The target is ArsD, the arsenical resistance operon transcriptional repressor from Pseudomonadota: MKKIEIFDPALCCSTGVCGATPDDELVRMAGIVESLKKKGYPVTRYNLGQEPAKFAENTLVKNLLEAEGSSALPIVIIDEVIAFSKSYPQEKDLLALL

The starting design is an 88-residue minibinder: GSPVARRIENLEVAFEQAKSRRDAEELARVARELAMVYLRYGPSPEMRRVARLALEAFRESLRFLPESEEDERFILKVQIESLEERLQ

Predicted structure:
Amino acid sequence: MKKIEIFDPALCCSTGVCGATPDDELVRMAGIVESLKKKGYPVTRYNLGQEPAKFAENTLVKNLLEAEGSSALPIVIIDEVIAFSKSYPQEKDLLALL
Amino acid sequence: GSPVARRIENLEVAFEQAKSRRDAEELARVARELAMVYLRYGPSPEMRRVARLALEAFRESLRFLPESEEDERFILKVQIESLEERLQ
């Protein structure tokens, strides 16, 4: 199974329900992640506020953030390749790469 | 007060103590906690004040962090940029 790593922008819970108005994209992505996990894909999410060290430890992520700043987030990596950045993918586009 | 008000008060105390000690690591921790409170409770005048305090704590952490701490300095800069964008 291909490995999926998601580097979320600063400082939200992984469920996407942060604050008085939920972030619709975070909620949508949480649903996609749950679906992928049910299919057996290893999916890991890192949050810049809770796992900040992971953003420097991953060379692909660090290099992209150095080049583009925080606007590069979110970043989705599939098997050590940056698959998506700047926005969360649609489920169909993510599945096409699996 | 409310549980969230008490949490903010405790974080404000922790901020001042960490700043007086020049404790970059504790400042970064406090900043992250303040930012999470802002993001959880949404953009109100009080919560925007909390977010600005988080920014101050991040910036103080960066000021006290040695230049040799390249990865930690990089992370702080990304966190500052991200929170600034949210406050725009």

The site on ArsD combines helical residues, including P52, F55, A56, K62, L65, E66 and S70, with loops around L11, G19 and L48 to Q50. The binder's helix 2 lies against the loops, while its helix 4 covers the helical patch and reaches target L48. All structures and outcomes here come from computation, and none was measured in an experiment. Each trial mutates the binder, beginning from the best design so far.

Trial 1. Binder D71 rests against target A56 and forms a salt bridge with K62. What does D71Y do?

Result: It is predicted to weaken binding, and the starting design stays. The complex cannot be modelled reliably, so the tyrosine's contacts are unknown. Losing the negative charge opposite target K62 is a plausible cause.

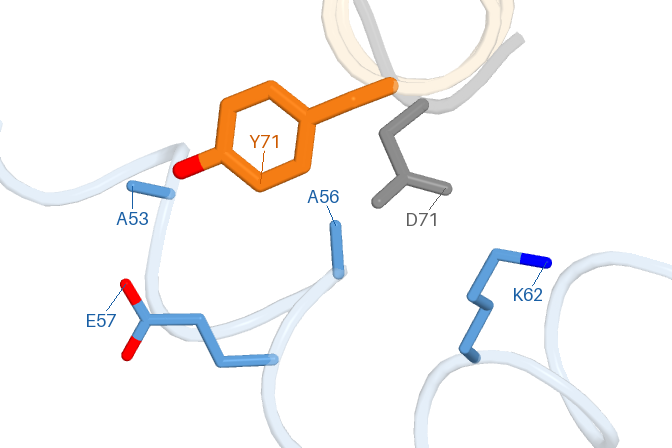
D71Y near target A56 and K62, with the old side chain gray, the new one orange and target residues blue. Throughout, dashed lines are the polar contacts of just the one model drawn; the description keeps to bonds found in a majority of the models.

Trial 2. Binder M36 in helix 2 touches target Q50, and binder I75 in helix 4 meets target P52, F55 and A56. How does M36P/I75V fare?

Result: The pair is predicted to boost binding greatly and is carried forward. The proline only grazes target Q50, and the valine keeps just P52. Smaller side chains may let the helices settle better, but the contacts do not explain the gain, and neither mutation can be credited alone.

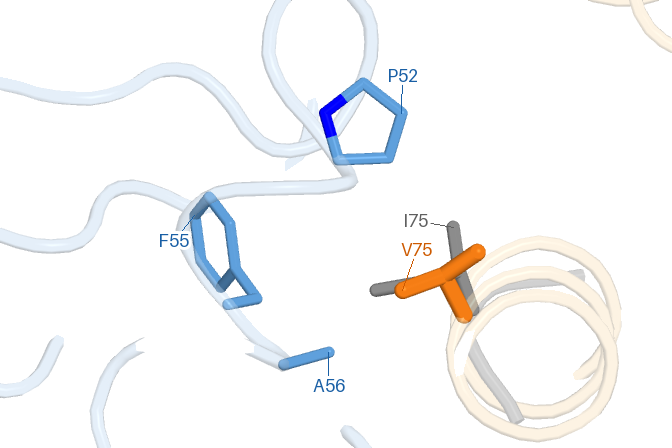
I75V beside target P52, F55 and A56.

Trial 3. Binder A35 in helix 2 has no steady contact with ArsD. What follows from A35E?

Result: This mutation is expected to help, and it joins M36P/I75V in the best design so far. The glutamate lightly brushes target A10 and G49. Its reach or charge may suit these loops, though such faint contacts leave the reason uncertain.

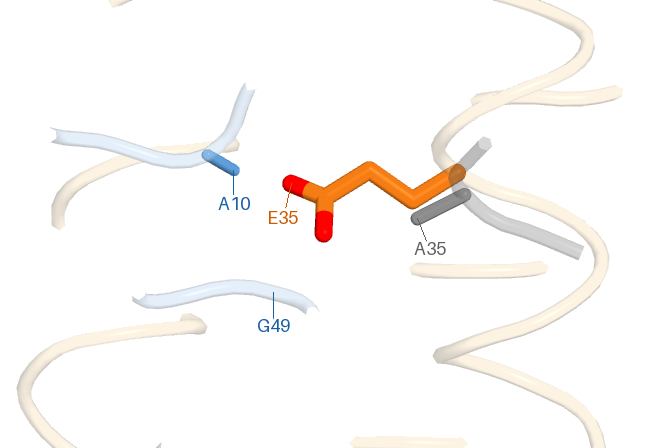
A35E with target A10 and G49.

Trial 4. Binder E81 in helix 4 lies against target G69 and S70 and hydrogen-bonds to the S70 backbone. Does E81N change anything?

Result: Predicted binding is about the same, so E81 stays. Asparagine keeps the backbone bond and also bonds to the side chain of target S70, perhaps offsetting the lost G69 contact. Binder R40 loses touch with target C12 at no evident cost.

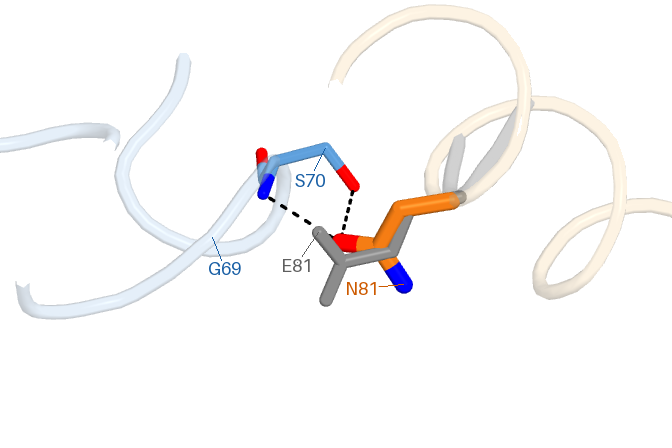
E81N next to target G69 and S70.

Trial 5. Binder Q79 in helix 4 touches target L48 and hydrogen-bonds to its backbone. What happens with Q79Y?

Result: Binding is predicted to weaken sharply, and the mutation is dropped. Tyrosine contacts target A10, L48 and G49 but lacks the hydrogen bond, while binder L39, R40 and E81 lose contacts. The ring probably cannot replace a well-placed amide.

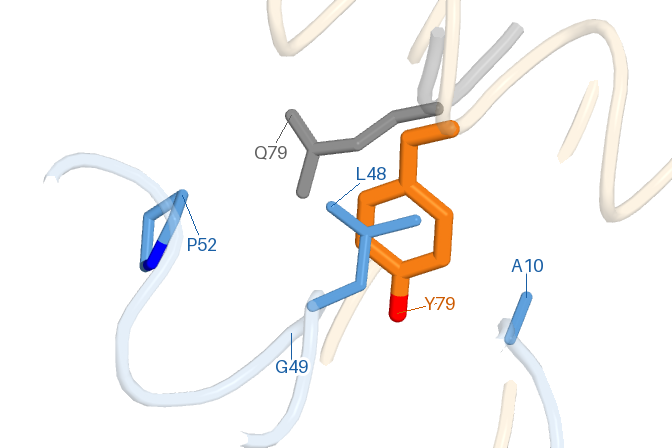
Q79Y among target A10, L48, G49 and P52.

Trial 6. Binder L39 in helix 2 nestles against target A10 and L11, while binder D71 touches target A56 and pairs with K62. What comes of L39R/D71F?

Result: Together they are expected to hurt badly, and neither is kept. Arginine retains the leucine's partners and bonds to the target A10 backbone, which binder R86 ceases to do. Phenylalanine touches target A56 but cannot form the salt bridge. That loss may matter, though the two effects cannot be separated.

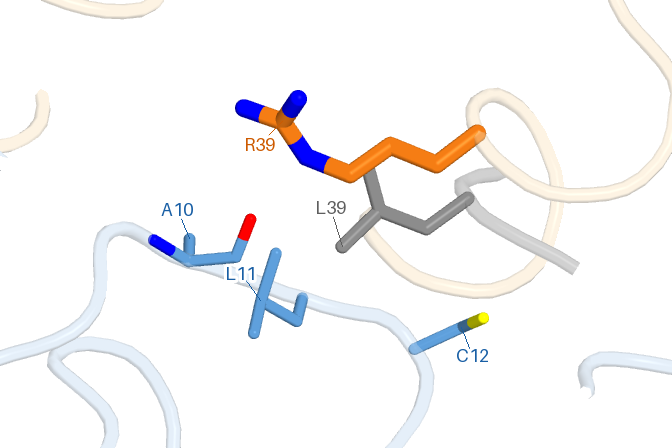
L39R with target A10, L11 and C12.

Trial 7. Binder R86 in helix 4 hydrogen-bonds to the backbone of target A10, in the loop where binder L39 meets target A10 and L11. How does L39V/R86F turn out?

Result: It is predicted to diminish binding greatly and is set aside. Both new side chains touch target L11, as binder E35 now does, but neither holds target A10. Extra contact with L11 apparently cannot make up for releasing its neighbour.

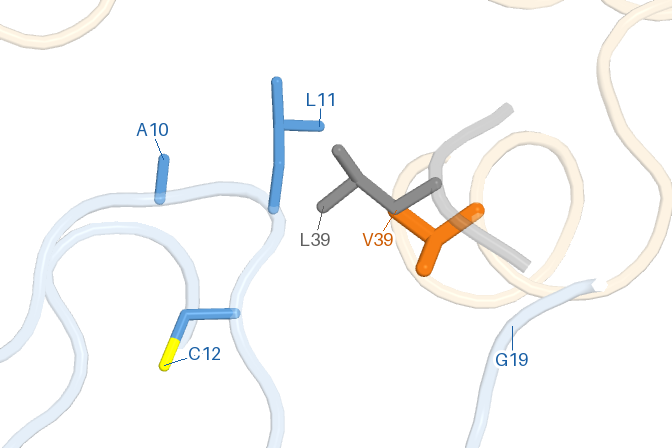
L39V near target A10, L11, C12 and G19.

Trial 8. Binder F74 in helix 4 sits among target A56, K62, L65 and E66. What is the effect of F74W?

Result: Little change in binding is expected, and F74 remains. Tryptophan keeps those partners, reaches target F55 and hydrogen-bonds to E66, but binder V78 loses target L65 and S70. The larger ring seems to gain about as much as it costs its neighbour.

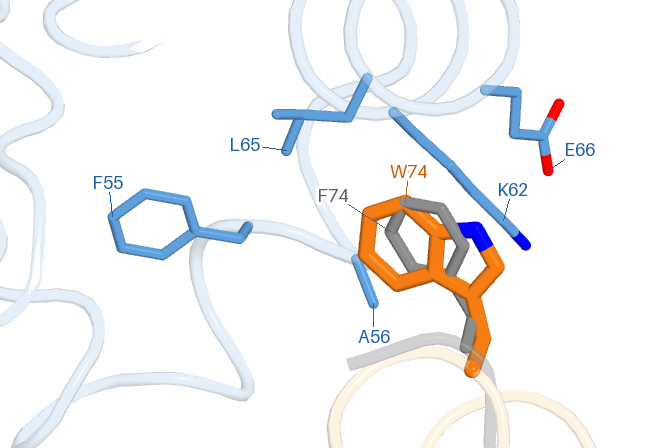
F74W among target F55, A56, K62, L65 and E66.

Trial 9. Binder R32 in helix 2 lies along target G49 and P52, with a backbone hydrogen bond to Q50. Binder E81 touches target G69 and bonds to S70. Where does R32E/E81S lead?

Result: Predicted binding holds roughly level, and the pair is not adopted. The new glutamate only skims target G49 and P52, while the serine hydrogen-bonds to S70. Both positions may accept other polar residues, unless opposing effects are cancelling.

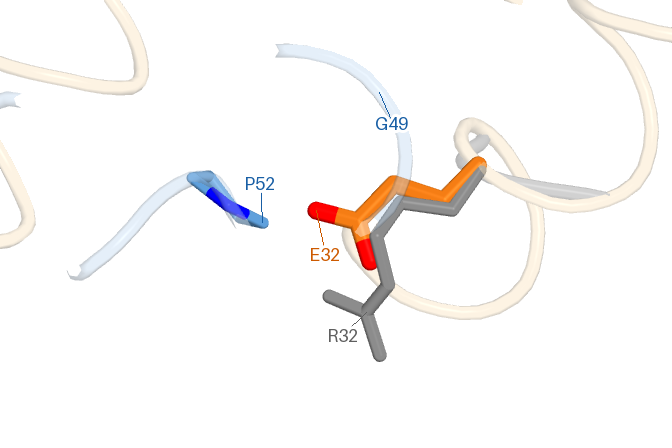
R32E beside target G49 and P52.

Trial 10. Binder L39 offers a nonpolar surface to target A10 and L11. What if L39N puts an amide there?

Result: The mutation is predicted to weaken binding, so leucine stays. Asparagine touches target C12 instead of A10 and L11. With no other mutation involved, this suggests that hydrophobic contact with those residues matters.

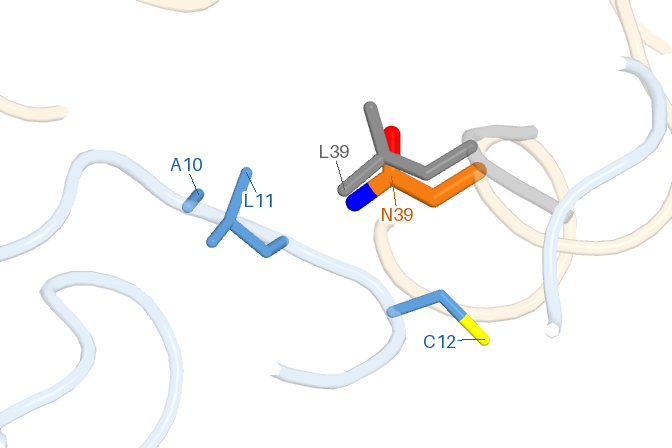
L39N with target A10, L11 and C12.

Trial 11. Binder G42, in a loop, brushes target A20, and binder L39 covers target A10 and L11. What does L39S/G42E bring?

Result: The combination is expected to hurt a great deal and is discarded. Glutamate makes fuller contact with target A20, while serine trades A10 and L11 for C12. The likeness to L39N points to the missing leucine, though G42E may contribute.

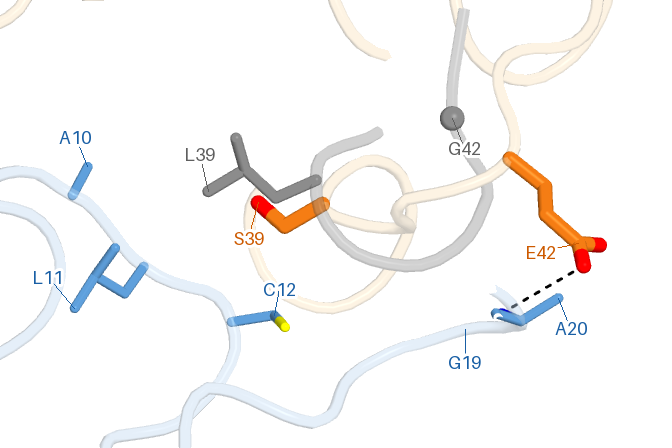
L39S/G42E near target A10, L11, C12, G19 and A20.

Trial 12. Binder L39 contacts target A10 and L11, and binder R86 bonds to the A10 backbone. How does L39I/R86Y compare?

Result: Binding is predicted to diminish steeply, and both original residues stay. Isoleucine meets target L11 and C18, and tyrosine meets L11. As in trial 7, both positions let go of target A10, a likely cause that cannot be assigned to either mutation alone.

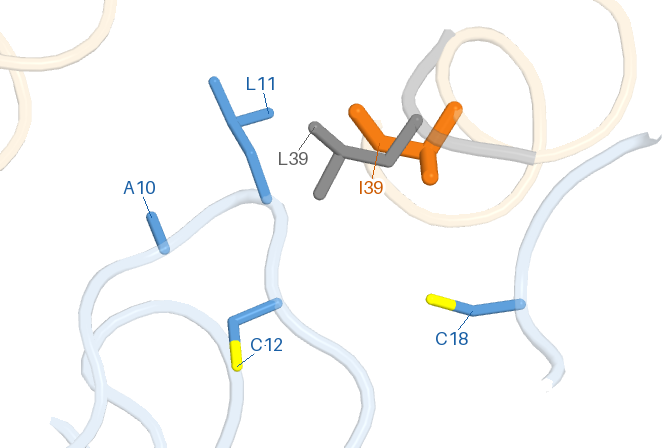
L39I beside target A10, L11, C12 and C18.

Trial 13. Binder R32 touches target G49 and P52 and makes a backbone bond to Q50. What does R32L do?

Result: It is predicted to weaken binding severely and is not kept. Leucine still touches target G49 and P52, but the Q50 bond disappears and other contacts shift, with binder L39 leaving target A10. Since glutamate is tolerated in trial 9 without that bond, polarity may matter more here than the bond or the positive charge.

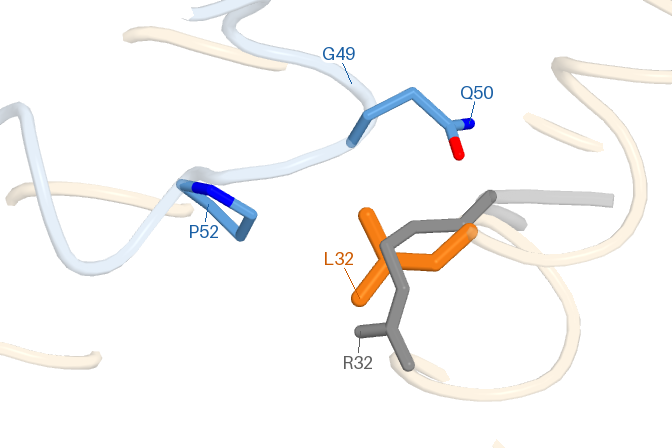
R32L with target G49, Q50 and P52.

Trial 14. Binder E35 makes only glancing contact with target A10 and G49. What happens when E35K reverses its charge?

Result: The reversal is expected to hurt greatly, so E35 stays. The binder is modelled in a different pose, with the lysine forming a salt bridge to target E66. A positive charge here may favor another, poorer arrangement.

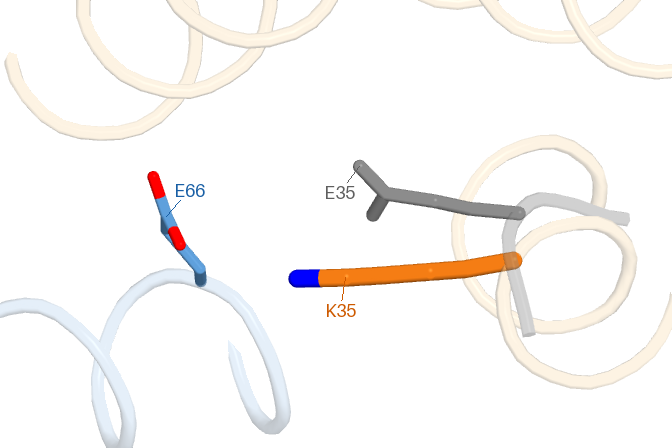
E35K and target E66, with the old binder laid onto the new pose.

Trial 15. Binder R86 donates a hydrogen bond to the target A10 backbone. How does R86K fare?

Result: Binding is predicted to be essentially unchanged, and arginine is retained. Lysine only grazes target A10, while binder V75 gains target A56 and binder Q79 gains target P52. The bond therefore seems dispensable, at least when a long, positive side chain remains.

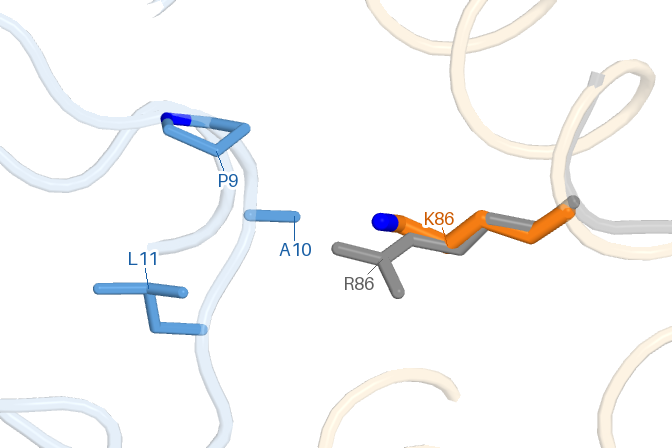
R86K near target P9, A10 and L11.

Trial 16. Binder F74 contacts target A56, K62, L65 and E66, and binder E81 engages target G69 and S70. What comes of F74L/E81I?

Result: The pair is predicted to diminish binding drastically and is dropped. No dependable pose emerges, so the new contacts are unknown. Given the tolerance of position 81 so far, losing the aromatic ring is the likelier cause, but this trial does not isolate it.

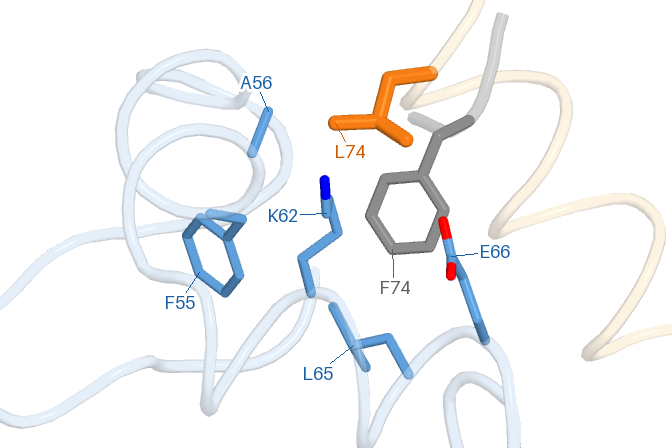
F74L with target F55, A56, K62, L65 and E66.

Trial 17. Binder Q79 and R86 hydrogen-bond to the backbones of target L48 and A10, respectively. What follows from Q79I/R86I?

Result: These mutations are expected to hurt substantially, and neither is adopted. Binder I79 touches target L48 and P52, and binder I86 touches target L11, but neither side chain can hydrogen-bond. Giving up those polar links probably outweighs gains elsewhere, such as a bond from binder E35 to target Q50.

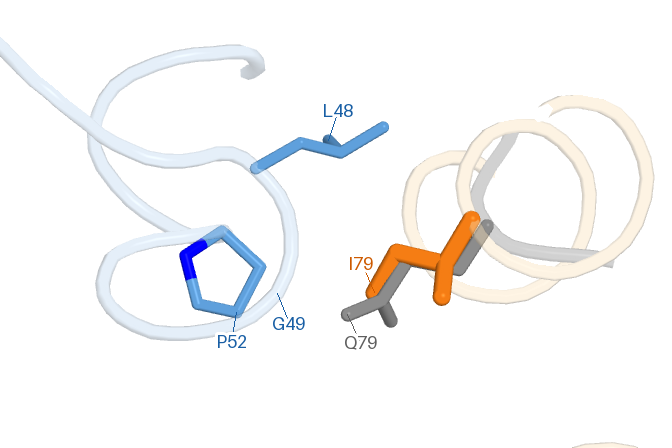
Q79I beside target L48, G49 and P52.

Trial 18. Binder P36 lightly touches target C12 and Q50, while binder E81 meets target G69 and bonds to S70. What is the effect of P36L/E81L?

Result: Predicted binding hardly moves, and the best design so far stands. Binder L36 rests on target C12, which binder R40 releases, and binder L81 just brushes target S70. Neither the proline nor the hydrogen bond from position 81 appears essential.

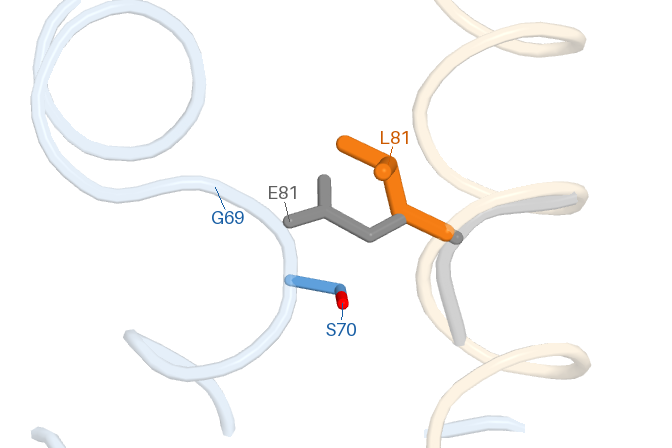
E81L next to target G69 and S70.

Trial 19. Binder V78 in helix 4 sits against target L48, L65 and S70. How does V78N turn out?

Result: It is predicted to weaken binding greatly, so valine stays. Asparagine keeps only target L65. An amide probably suits this spot poorly because it must shed water beside leucine side chains that offer no hydrogen bonds in return.

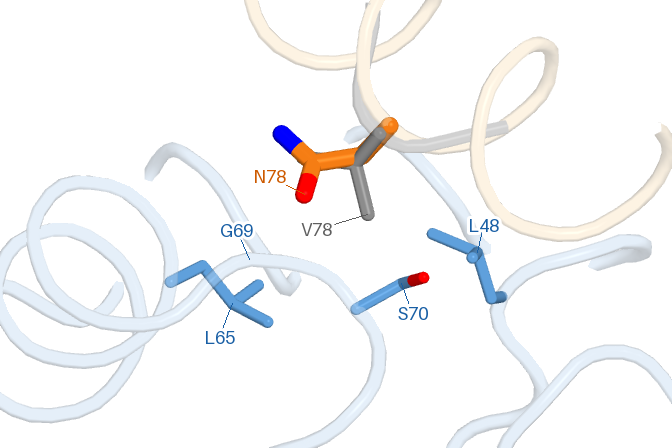
V78N among target L48, L65, G69 and S70.

The best design overall comes from trial 3 and carries A35E/M36P/I75V, which together are predicted to strengthen binding greatly over the start, with a confidently modelled interface. Its sequence is: GSPVARRIENLEVAFEQAKSRRDAEELARVARELEPVYLRYGPSPEMRRVARLALEAFRESLRFLPESEEDERFVLKVQIESLEERLQ

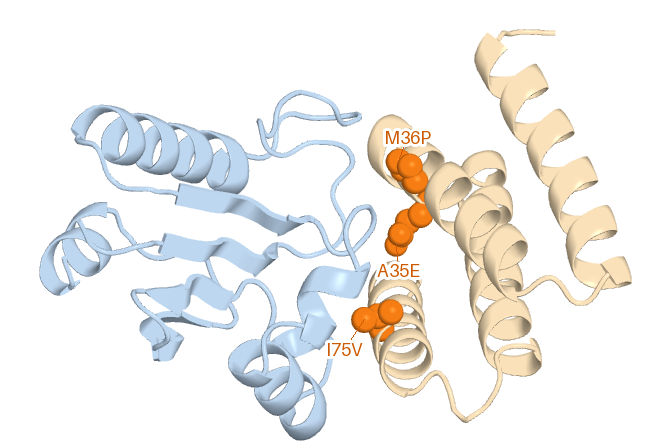
The final complex, with the target pale blue, the binder pale orange and the side chains changed by A35E/M36P/I75V as orange spheres.

Against ArsD, the predictions favor hydrophobic contacts flanked by well-placed polar groups. On binder helix 4, that means an aromatic ring at 74 for the target's helical patch, nonpolar valine at 78 against target L48 and L65, glutamine at 79 for the target L48 backbone, and an acid at 71 opposite target K62. The target loop at A10 and L11 is best served by leucine at binder position 39 and arginine or lysine at 86. The predictions also favor a charged residue at binder position 32, glutamate at 35, and proline at 36 combined with valine at 75, although 36 and especially 81 appear to allow alternatives.

They disfavor replacing binder L39, or placing leucine at 32, lysine at 35 or asparagine at 78. Every design that trades the polar side chain at 71, 79 or 86 for an aromatic or aliphatic one is also predicted to bind more weakly, even where the replacement touches more of the target.